The target is the putative protease synthase and sporulation negative regulatory protein PAI 1 from Lactobacillales. Its site spans helices, strands and loops, and mixes aromatic side chains with charged ones, many of them acidic.

Target sequence: MDITIQAVNSNNLSQLRQISIETFGDTFGSQNDQANLQEYFESAYNLPELTKELANRNSEFYFIFYNHHLAGYLKLNVGNGQSEKMGDKTLEVERIYIRKNFKRLGLGGKLIDVFFERARNLNKKTIWLGVWEHNEGAKIFYEKKGFSQFSDHIFELGGDPQRDILMKRGV

Starting design, a 63-residue minibinder: MNKREVVRLFIRLYDLLRGKDDNAQRLFRRVERRVDQIIQFGDDERQFEQLYDILERLVEEFS

In silico complex, binder last:
């Protein structure tokens, strides 16, 4: 079995767009107006916007391949690219995606290893993420990877308090 | 169906918040994270119902 990790750059823009669209569509595409979905994808995932994300030095994207097939990707943030202020010694897990046909092959763990390798190379002490409090599956996945809750973030959405769990693991 | 309405409201919220200030962009980023985590880790009908309620309120607020 061949598992490879590849940093995403400008030569991979079409692959990044394709997997982002495919992953989103797998959950929502069968029950939605395809014209509205297509319009959203062309607005939110167009190549100029993805080029800007790839040029942001505080964010990094990586692909994972399984037997030469693109199987998933990740996004990490440091510094002021992070969604919350966590200081200079932290790295945020913003996104992990494994394509439907590549789930349950241990690839999620391989992507977590990339976050740790990058954190070490960037001299970060802590890896952190936020999880919606009602997503038990995400909490269980990250707990099995050694993350634990250290805080929460409560914010207002239209008068309703909303809670995200903040989880971390030492590097 | 909640999935169909969730996506419609999410796309509507994207259109309402794009081009607005940094607070609106951070708000959308947090909503987007919840959608991403449902895609990767969850497919629970209760999660879709809760997300629908959140999105409906936000779309009304920013309309």
């Amino acid at each position: 079995m061949d598992i490879t990790i590849q940093a995403v750059n400008s030569n991979n823009l079409s692959q990044l767009r394709q997997i982002s669209i495919e992953t989103f569509g797998d959950t929502f595409g069968s029950q939605n107006d395809q014209a509205n979905l297509q319009e959203y994808f062309e607005s939110a995932y167009n190549l100029p916007e993805l080029t800007k994300e790839l040029a942001n030095r505080n964010s990094e994207f990586y692909f994972i391949f399984y037997n030469h097939h693109l199987a998933g990707y990740l996004k990490l943030n440091v510094g002021n690219g992070q969604s919350e202020k966590m200081g200079d010694k932290t790295l945020e897990v913003e996104r992990i995606y494994i394509r439907k046909n590549f789930k349950r092959l241990g690839l999620g763990g391989k992507l977590i290893d990339v976050f740790f390798e990058r954190a070490r190379n960037l001299n970060k002490k802590t890896i952190w993420l936020g999880v919606w409090e009602h997503n038990e599956g995400a909490k269980i996945f990250y707990e099995k990877k050694g993350f634990s809750q250290f805080s929460d973030h409560i914010f207002e959405l239209g008068g309703d308090p909303q809670r995200d769990i903040l989880m971390k693991r030492g590097v | 169906m909640n999935k169909r309405e969730v996506v419609r409201l999410f796309i509507r919220l994207y259109d309402l918040l794009r081009g607005k200030d940094d607070n609106a962009q951070r708000l959308f980023r947090r909503v987007e994270r919840r959608v991403d985590q449902i895609i990767q880790f969850g497919d629970d009908e209760r999660q879709f119902e809760q997300l629908y309620d959140i999105l409906e309120r936000l779309v009304e607020e920013f309309s």

Binder helix 1 lies against target F24, F28 and Y40. Helix 2 runs along the target's strands and reaches its helix bearing F141, while helix 3 faces target W132 and L157. Every structure and outcome here comes from computation, with nothing measured in an assay. Each candidate edits the working design, meaning the best so far, which is initially the starting design.

Following L27D+R34I+I38K, the complex is predicted to be far less stable. Binder R34 forms a salt bridge with target D164 and a hydrogen bond with Q162; I34 loses both, though it still touches target W132. Binder K38 gives up the packing of I38 against that ring, and D27 puts a charge beside target L157 while bonding to the G158 backbone. Charges in nonpolar surroundings may be the cost, but no edit is isolated.

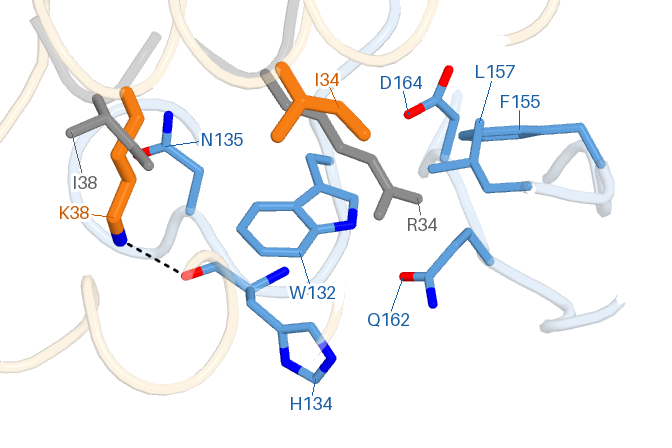
R34I and I38K near target W132, Q162 and D164, with old side chains gray, new ones orange and target residues blue. These views use one predicted model apiece and draw its polar contacts as dashes; some don't hold up in repeat predictions, and the text doesn't count them.

Incorporating Q50M+L58I should leave predicted affinity about the same. Binder position 50 still rests against target W132 and H134, and position 58 against target L157. The new side chains seem to do the old jobs, and neither is kept.

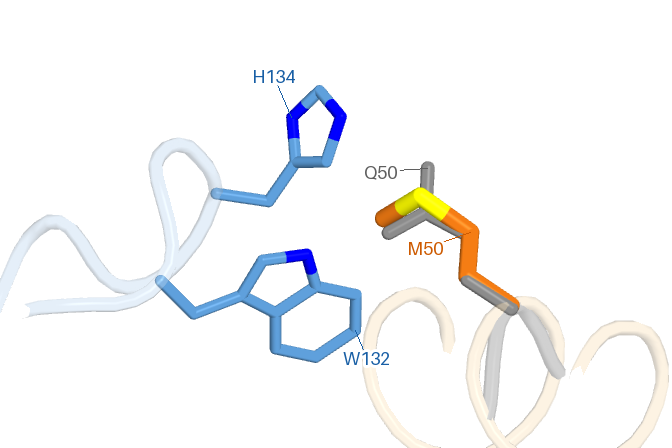
Q50M beside target W132 and H134.

For Y14P+F41A, the computed binding outlook is strongly negative. Binder Y14 ordinarily lies against target Y40 and hydrogen-bonds to S43, while binder F41 nestles among target G137, A138, F141 and Y142. The candidate cannot be placed reliably, so its contacts are unknown. Proline may disrupt helix 1, and alanine cannot fill the space of a phenyl ring.

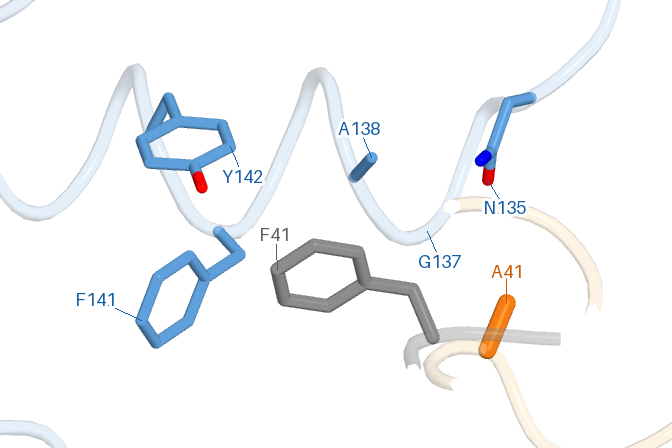
F41A with target A138, F141 and Y142.

The R33S+L58M candidate is predicted to bind about as tightly as the working design, which stays. Binder S33 loses the arginine's hydrogen bond to target S83 and salt bridge to D164, while M58 maintains contact with target L157. Those polar links appear dispensable, unless added packing elsewhere compensates.

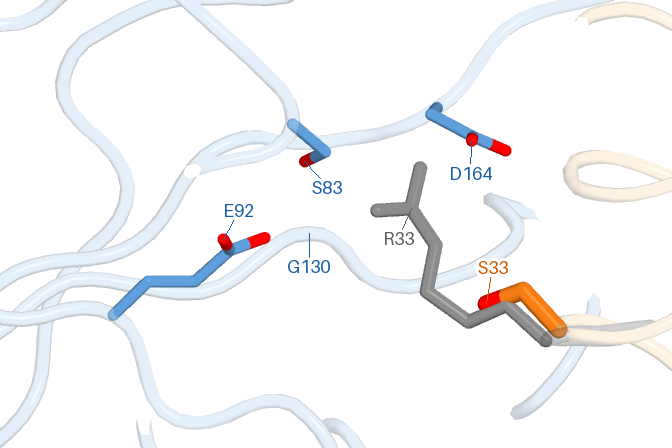
R33S near target S83, G130 and D164.

R34N+I38V is expected to leave the complex essentially unchanged, and is not carried forward. Binder N34 replaces the salt bridge to target D164 with a hydrogen bond, and both new side chains touch target W132. This suggests that position 34 can do without a positive charge.

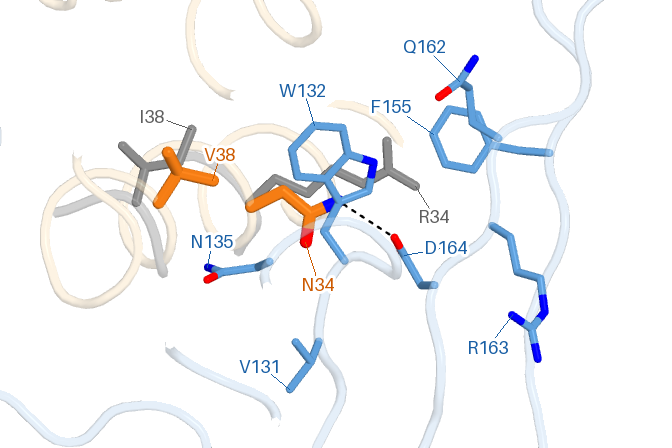
R34N and I38V with target W132, N135 and D164.

Following I11K+R33H+G42T, the modelled complex is less stable. Binder I11 sits against target L37 and Y40; lysine keeps Y40 but trades L37 for E39. Binder H33 exchanges the arginine's contacts for a bond to the target E94 backbone, and T42 finds no lasting partner. Lost hydrophobic packing at position 11 is one plausible cause.

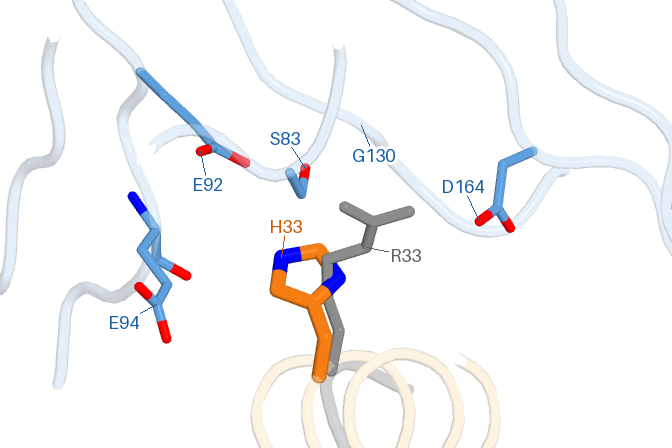
R33H near target S83, E94 and D164.

Incorporating R29E+Q40E+R57L is predicted to reduce affinity sharply. Binder R29 and R57 form salt bridges with target E94 and D160, respectively, and neither replacement holds a contact. Binder E40 stays beside target Y97, still bonding to the backbone. All three edits make the binder more negative, which probably suits this acidic site poorly.

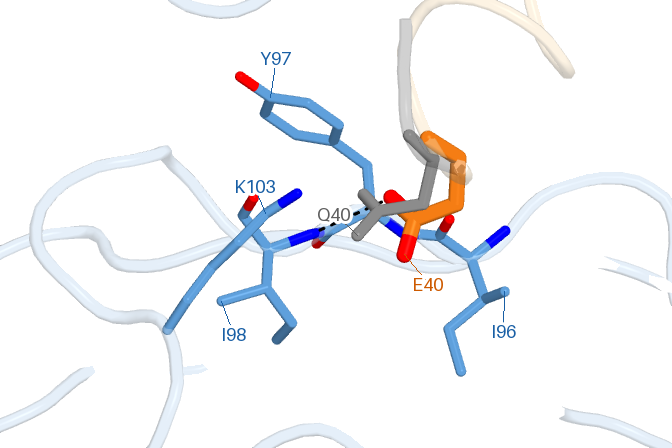
Q40E with target I96, Y97, I98 and K103.

For Q50K+L51M+L58M, the predicted binding outlook is positive, and this candidate becomes the working design. Binder L51 only grazes target W132, whereas the longer, flexible methionine settles against the ring. Binder K50 retains target W132 and H134, and M58 retains target L157. The added packing at 51 is an attractive explanation, since L58M also appears in a neutral candidate, but K50 may contribute too.

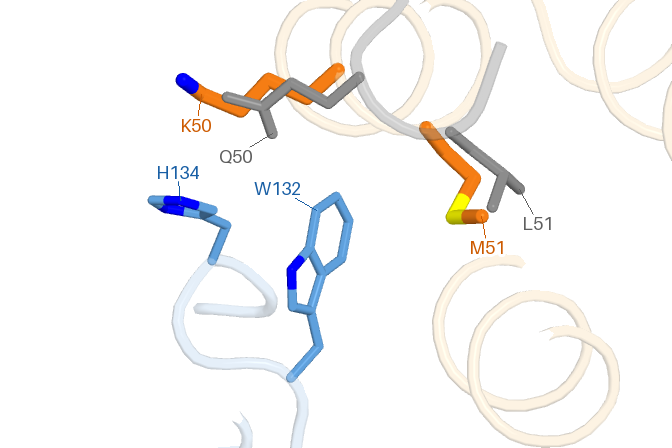
Q50K and L51M beside target W132 and H134.

The L27F+R30V candidate is predicted to bind less tightly than the new working design. Binder F27 extends beyond target L157 to F155, E156 and Q162. Binder V30 keeps target F155 but forfeits the arginine's salt bridge to target E84. The broader packing apparently fails to offset what is lost.

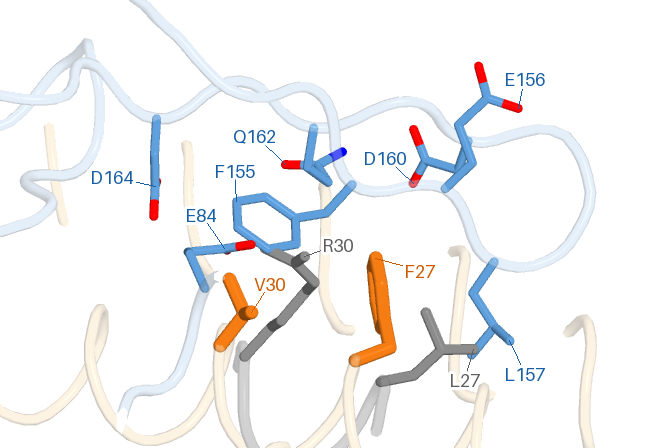
L27F and R30V near target E84, F155 and L157.

K3R+R33G+E61R is expected to weaken the complex. Binder position 3 still touches target T27, and 61 remains peripheral. Binder G33 loses the arginine's current contacts with target S83, E92 and E94. Because serine is tolerated here in an earlier candidate without steady contacts, glycine's tendency to loosen a helix may be the better explanation.

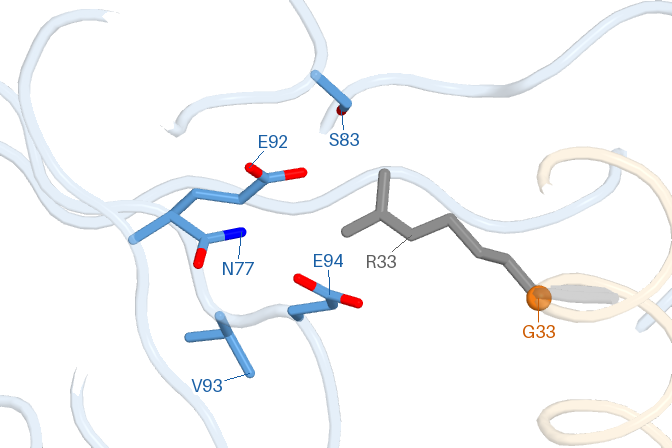
R33G near target S83, E92 and E94.

Following E32P+Q47R, the computed complex is much less stable. Binder P32 loses the glutamate's hydrogen bond to target Y45 and meets R95 instead. Binder R47 keeps the bond to the target H134 backbone and adds packing with W132 and N135. However, the binder shifts, and helix 1 loses several contacts. Proline within helix 2 plausibly distorts the scaffold.

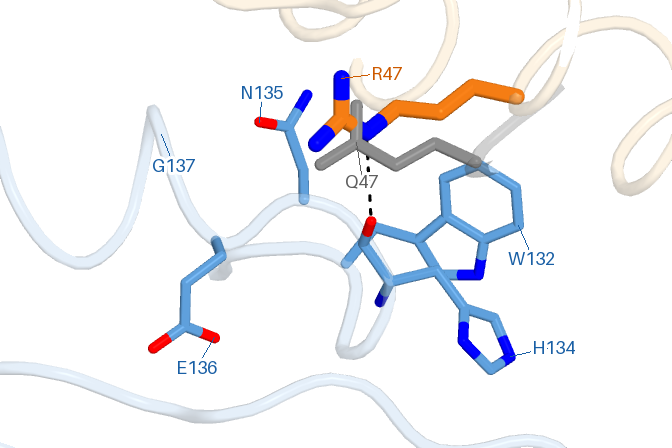
Q47R with target W132, H134 and N135.

Incorporating K3R+F10R+Y14T greatly reduces predicted affinity. Binder R3 moves from target T27 to F28 and Q31. Binder R10 places a charge against target F24 and Y40, albeit with a hydrogen bond to the latter. Binder T14 loses the tyrosine's bond to target S43 and most of its packing. Helix 1 probably fits this aromatic patch less well as a result.

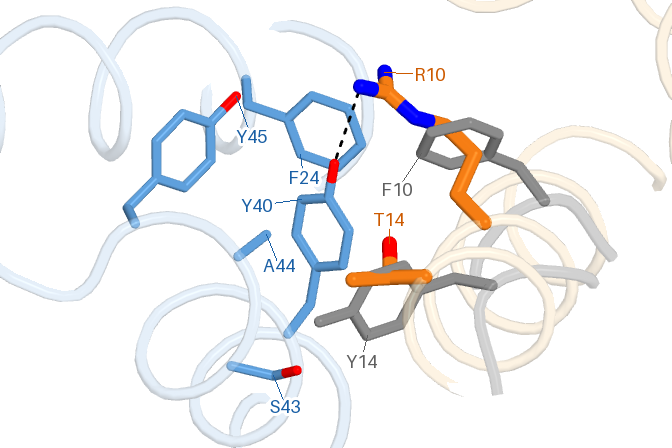
Y14T and F10R near target F24, Y40 and S43.

For R8E+F10Q+Y14S, the modelled binding outlook is neutral, so the working design stands. Binder Q10 and S14 surrender the old aromatic contacts around target Y40; S14 now meets target Y45, which Q10 merely brushes. Binder E8 gains target F28, and binder R29 finds a salt bridge with target E53. These gains may compensate, but the contacts do not fully explain the tolerance. Neither binder ring appears indispensable.

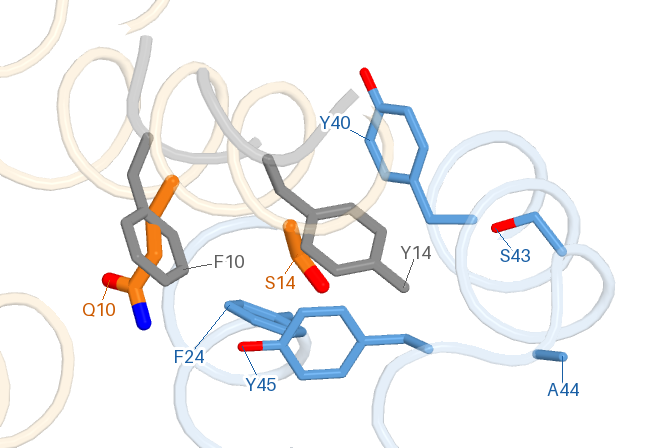
Y14S and F10Q near target Y40, S43 and Y45.

The V7Y+Y14F+F41T candidate is predicted to bind far less tightly than the working design. Binder Y7 keeps target F24 and adds a bond to the T23 backbone, while F14 lacks the hydroxyl that bonds to target S43. Binder T41 bonds to target N135 but no longer reaches F141 or Y142. Since position 14 can tolerate change, lost aromatic packing at 41 is the leading suspect.

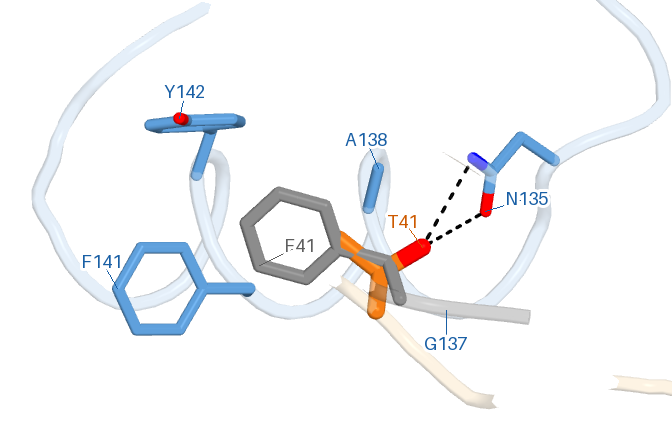
F41T with target N135, A138, F141 and Y142.

F10M+R34W is expected to strengthen the complex, and both edits enter the working design. Binder M10 preserves contact with target F24 and Y40. Binder W34 keeps target W132 and Q162, spreads onto F155, L157 and R163, and replaces the D164 salt bridge with a hydrogen bond. An indole offers both a broad face and an NH donor, a likely match for this mixed surface, although the two edits are not tested apart.

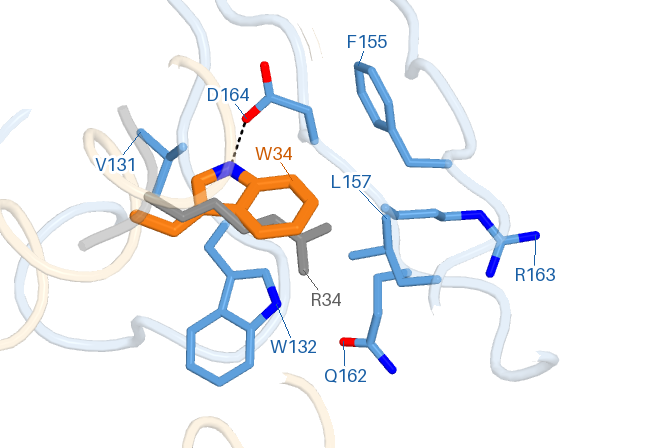
R34W among target W132, F155, L157, Q162 and D164.

Following R4Y+D36Y, the predicted complex is about equally stable, and the edits are not retained. Binder Y4 keeps target F28 and adds T27. Binder Y36 trades the aspartate's salt bridge with target R95 for packing, and its hydrogen bond to target T23 for one to the E94 backbone. Gains and losses seem to cancel.

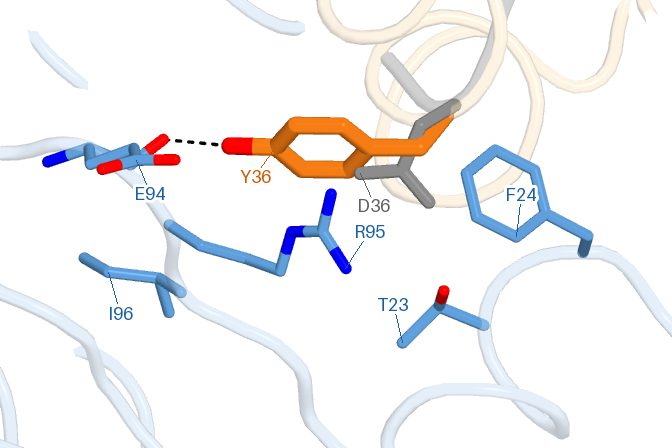
D36Y near target T23, F24, E94 and R95.

The best design overall carries F10M+R34W+Q50K+L51M+L58M and is predicted to bind better than the start, with a confidently modelled interface.

Final sequence: MNKREVVRLMIRLYDLLRGKDDNAQRLFRRVERWVDQIIQFGDDERQFEKMYDILERMVEEFS

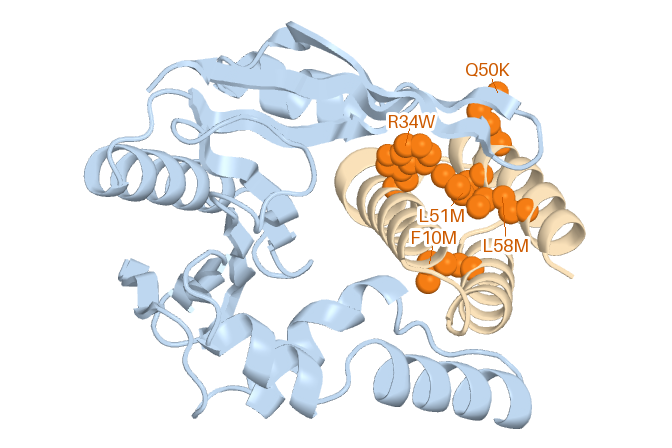
The whole final complex, with the target pale blue, the binder pale orange and side chains that differ from the start as orange spheres.

The predictions favor broad packing over target W132, F155 and L157. On the binder, that means tryptophan at 34, which also bonds to target D164, methionine at 51, and nonpolar side chains at 27, 38, 54 and 58. They also favor keeping phenylalanine at 41 against target F141 and Y142, and arginines at 30 and 57 near target E84 and D160. Binder helix 1 covers target F24, L37 and Y40 with V7, M10, I11 and Y14, though one polar combination at 10 and 14 is tolerated.

Because edits always come in groups, these preferences remain inferences. With that caution, the predictions argue against proline at binder 14 or 32, glycine at 33, a small side chain at 41, charges at the nonpolar contacts of 10, 11, 27 and 38, and trading several basic or neutral contacts for a more negative surface opposite the target's acidic residues.